Biochemist: What surface of the target does this minibinder cover? The target is the PE domain of WAG22 antigen from Mycobacterium tuberculosis.

Target sequence: MSFVIAVPETIAAAATDLADLGSTIAGANAAAAANTTSLLAAGADEISAAIAALFGAHGRAYQAASAEAAAFHGRFVQALTTGGGAYAAAEAA

Starting binder: SEFEEIIDPLSELISHFEETIEALEELIEKAPEAREPIEEYKRNNEKQRDKVKEIREVFEAAS

Structural biologist: It covers a long helical face, rich in alanine and larger hydrophobic residues, with two helices of its own. Target Ile11 and Phe72 lie at one end, Ile47 and Leu54 toward the other, and polar Asn29 and His58 between them. All structures and binding effects here are predicted, not measured.

Biochemist: Do T20Q, A31E and V52L together leave binding intact?

Structural biologist: No, they impair predicted binding. Binder Thr20 originally rests against target Leu54, Ala31 against target Ile47, and Val52 grazes target Leu21. Longer polar side chains at 20 and 31 may suit those hydrophobic partners poorly, but the variant cannot be placed reliably.

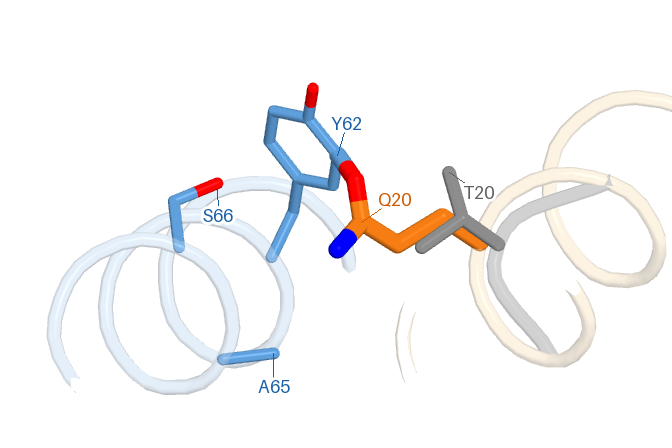
T20Q with target Tyr62, Ala65 and Ser66, the old binder laid onto the new pose (old side chain gray, new orange, target residues blue). Dashes in these pictures mark polar contacts in a single prediction; some don't hold up in repeat predictions, and the text doesn't count them.

Biochemist: How would you classify P9F, Q48N and V52Y: enhancing, neutral or detrimental?

Structural biologist: Detrimental, by prediction. In the parent, still the starting design, Pro9 meets target Ala65 and Gln48 meets target Leu21 and Ile25. The added rings might crowd the interface, though their positions are uncertain.

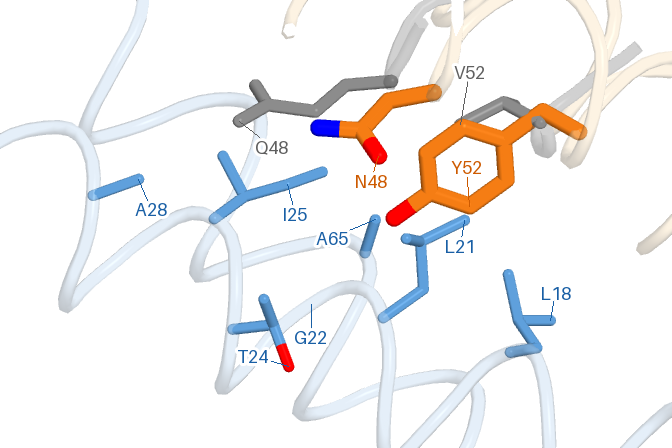
Q48N and V52Y with target Leu18, Leu21 and Ile25.

Biochemist: Can you tell me whether I6V, P9A and F59Y damage the interface?

Structural biologist: Yes, binding is expected to suffer. The parent's Ile6 contacts target Glu68 and Ala69, while its Phe59 lies against target Ile11, Ala14 and Phe72. With no dependable arrangement for the variant, the contacts leave the decline unexplained.

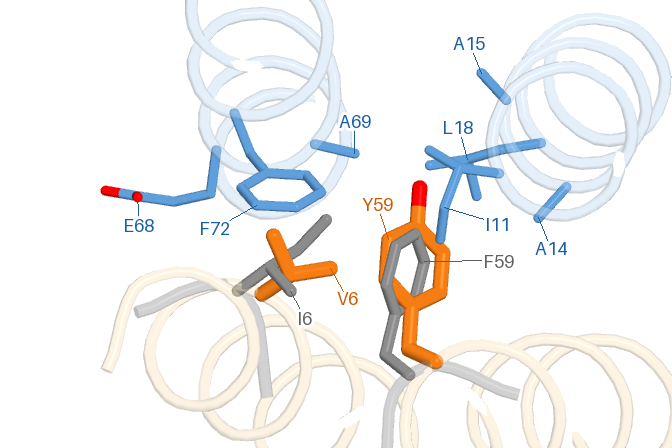
F59Y and I6V with target Ile11, Ala14, Glu68, Ala69 and Phe72.

Biochemist: Are I6V and Q48N, by themselves, tolerated without loss of affinity?

Structural biologist: Yes, and predicted affinity even improves. Binder Val6 keeps target Glu68 and Ala69 and adds Phe72, while binder Asn48 keeps target Leu21 but releases Ile25. Elsewhere, binder Glu5 gains a salt bridge to target Arg75, though binder Phe3 loses target Ile11. Shorter side chains may let the helices settle differently. This variant becomes the parent.

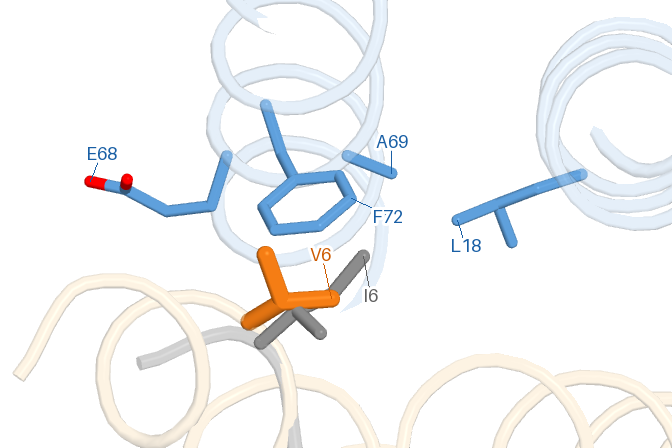
I6V with target Leu18, Glu68, Ala69 and Phe72.

Biochemist: Should I expect T20H and K30V to boost binding?

Structural biologist: No, expect a steep decline. The parent's Thr20 touches target Leu54 and hydrogen-bonds to target His58, and its Lys30 lies along target Ile47. An imidazole may be too bulky for the threonine's niche, but no trustworthy placement emerges to confirm that.

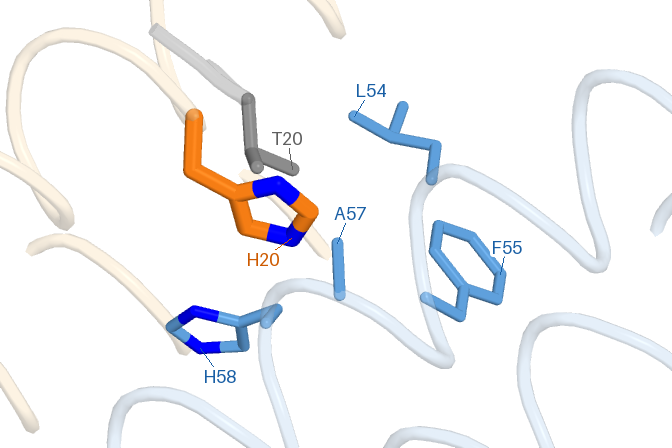
T20H with target Leu54, Phe55, Ala57 and His58.

Biochemist: Does binding stay intact with E12I, V58I and F59M?

Structural biologist: No, modelled binding weakens. Binder Ile12 finds no lasting partner, and Ile58 trades target Ile11 for Ile5. Binder Met59 keeps target Phe72 and gains Ile11, but gives up Ala14 and Ala69. Binder Val6 also loses target Glu68 and Ala69. Looser packing there may outweigh the gains, so the parent stays.

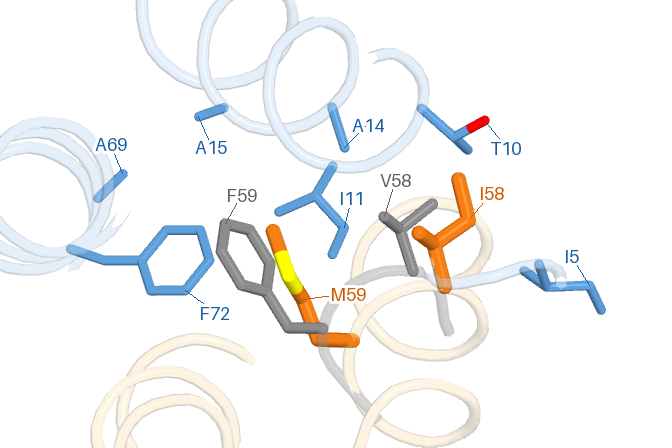
F59M and V58I with target Ile5, Ile11, Ala14, Ala69 and Phe72.

Biochemist: Is the combination H16D, E18D and N44K enhancing, neutral or detrimental?

Structural biologist: Neutral in the predictions. Binder position 16 shifts from target Ala57 and Ala61 to His58, position 18 still lacks a steady partner, and position 44 keeps target Ala28. Binder Glu12 gains a salt bridge to target Arg60 while binder Asn45 loses its hydrogen bond to target His58, perhaps an even trade. These substitutions are not kept.

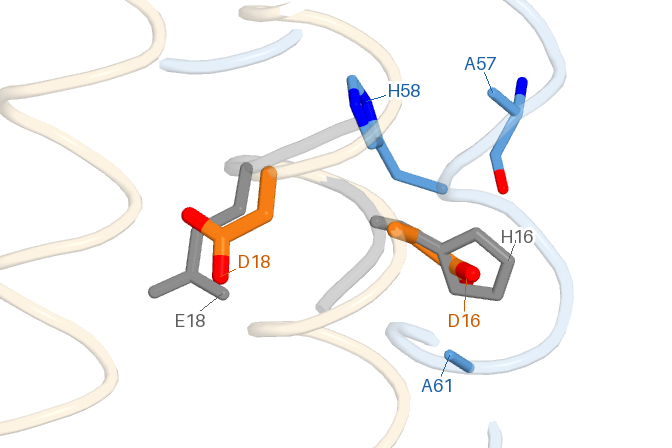
H16D and E18D with target Ala57, His58 and Ala61.

Biochemist: Would E2W, V58W and A62M damage the interface?

Structural biologist: Yes, computed binding suffers badly. The parent's Glu2 only skims the target, but its Val58 and Ala62 both meet target Ile11. That close packing may leave little room for larger side chains, although the new geometry is unresolved.

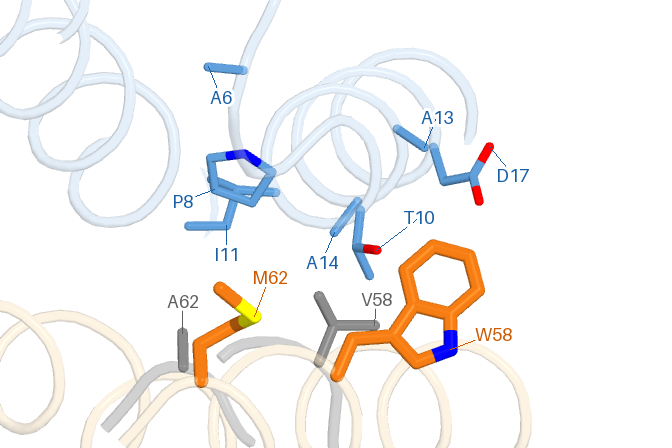
V58W and A62M with target Thr10, Ile11 and Ala14.

Biochemist: Can the binder tolerate E40T, Y41V and E57W?

Structural biologist: No, much of the predicted affinity is lost, along with any well-defined fit. The parent's Glu40 and Glu57 make little or no contact, whereas its Tyr41 spans target Ala28, Asn29, Ala32 and Phe55 and hydrogen-bonds to Asn29. Valine offers neither ring nor hydroxyl, making Y41V the likeliest cause.

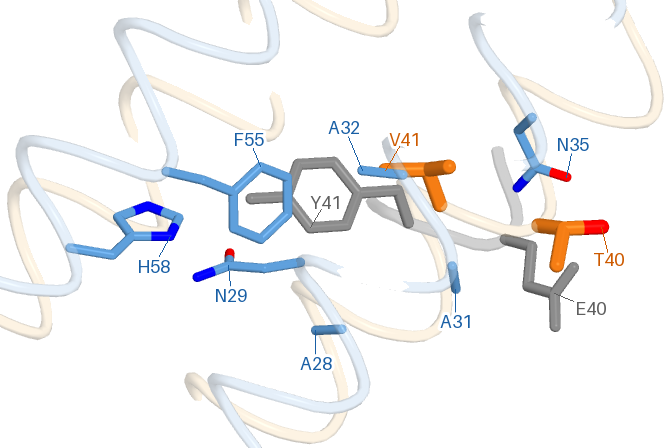
Y41V and E40T with target Ala28, Asn29, Ala32, Asn35 and Phe55.

Biochemist: Should I expect a boost from H16S, I38L and V58Q?

Structural biologist: Yes, a boost is predicted. Binder Leu38 retains target Ile51 and also reaches Thr36. Binder Ser16 only brushes the alanines that histidine covered, and Gln58 keeps target Thr10 and Ala14 while leaving Ile11. The salt bridge from binder Glu5 disappears. Leucine's shape may fit better, but its contribution is not isolated. All three carry forward into the new parent.

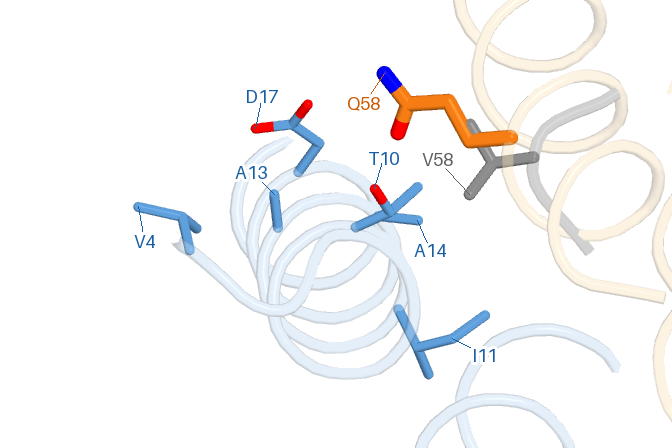
V58Q with target Thr10, Ile11 and Ala14.

Biochemist: Do E36K, Y41L and Q58E leave binding intact?

Structural biologist: No, they severely impair predicted binding, and the new contacts cannot be trusted. Binder Glu36 has no regular partner to lose, but leucine removes Tyr41's ring and its hydrogen bond to target Asn29. Hydrophobicity alone may be insufficient there, though a charge at binder position 58 could also hurt.

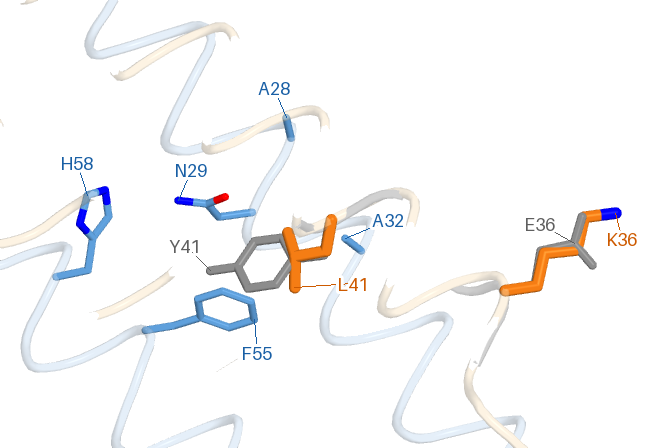
Y41L and E36K with target Ala28, Asn29, Ala32 and Phe55.

Biochemist: How would you classify P9Y, N44Y and I55L?

Structural biologist: Strongly detrimental, as modelled. The parent's Pro9 faces target Ala64, Ala65 and Glu68, its Asn44 faces target Ala28, and its Ile55 fits against target Ala14, Asp17 and Leu18. Tyrosines opposite alanines could force the helices apart, but the variant's placement is too doubtful to tell.

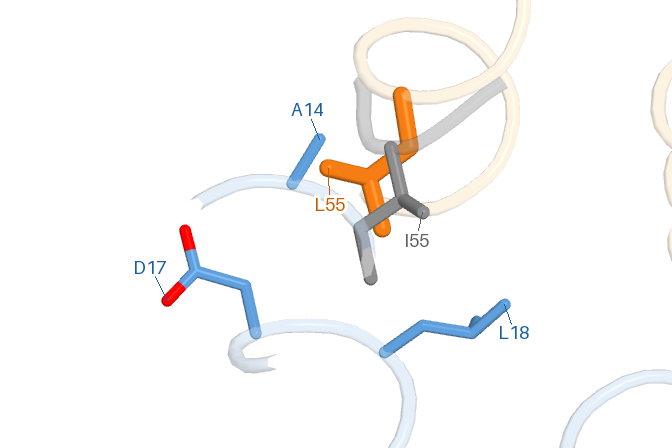
I55L with target Ala14, Asp17 and Leu18.

Biochemist: Can you tell whether E2Y, F17Y and A34Y harm the interface?

Structural biologist: Yes, binding is expected to fall sharply. In the parent, Glu2 pairs with target Arg75, Phe17 sits against target Ile25 and His58, and loop residue Ala34 touches target Leu40. Lost charge, a buried hydroxyl or a crowded loop could each contribute; no convincing structure distinguishes them.

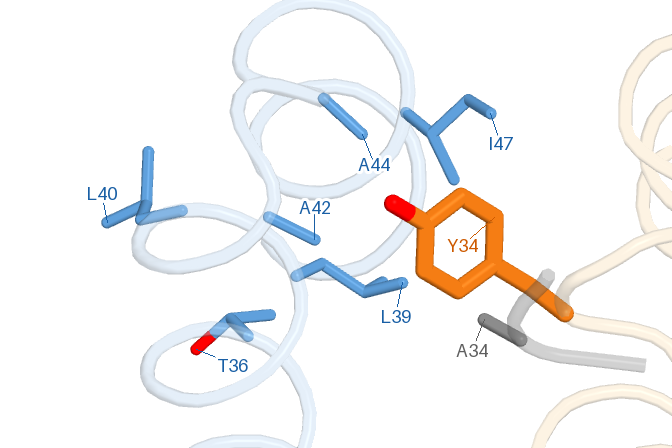
A34Y with target Thr36, Leu39, Leu40 and Ile47.

Biochemist: Are N44S, N45T and F59Y tolerated without loss of affinity?

Structural biologist: Yes, and computed affinity rises, so they are kept. Binder Ser44 only grazes target Ala28, Thr45 loses the hydrogen bond to target His58, and Tyr59 retains target Ile11, Ala14 and Phe72 but not Ala69. Those losses do not explain a gain. It may arise elsewhere, as binder Glu5 regains target Arg75, Ser16 settles against target His58, and Ala34 reaches target Thr36.

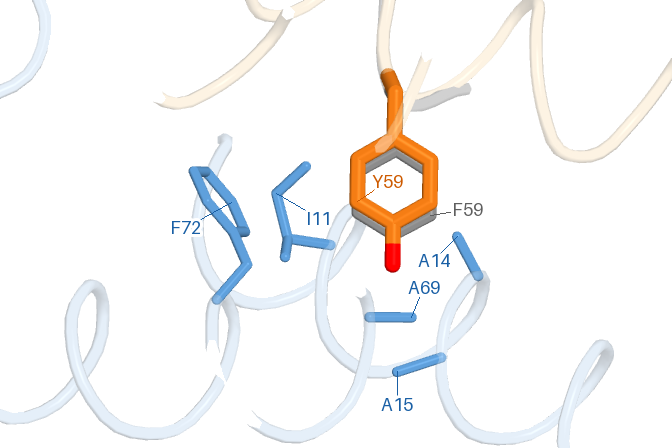
F59Y with target Ile11, Ala14, Ala69 and Phe72.

Biochemist: Which design is best overall?

Structural biologist: That variant, which is predicted to bind far better than the start. It carries I6V, H16S, I38L, N44S, N45T, Q48N, V58Q and F59Y.

Final binder: SEFEEVIDPLSELISSFEETIEALEELIEKAPEAREPLEEYKRSTEKNRDKVKEIREQYEAAS

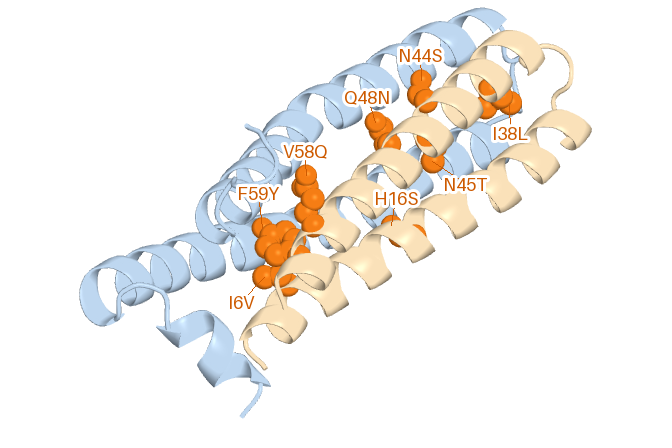
The final complex, with the target pale blue, the binder pale orange and side chains differing from the start as orange spheres.

Biochemist: So what does this target want from a binder?

Structural biologist: The predictions favor a closely fitted hydrophobic stripe: aliphatic side chains at binder positions 6, 10, 13, 24, 38 and 55, with aromatic rings at 17 and 59. They favor tyrosine at 41, whose hydroxyl bonds to target Asn29 and His58 in the final design. Binder Glu5 and Lys51 complement the charges of target Arg75 and Asp17, and binder positions 16, 44, 48 and 58 accept uncharged polar residues.

They disfavor variants that replace binder Pro9 or Tyr41, enlarge Thr20, or put bulky rings at 34, 44 or 58. Those cautions are inferred from grouped substitutions, and context matters: I6V, Q48N and F59Y each appear in both a worse variant and a better one.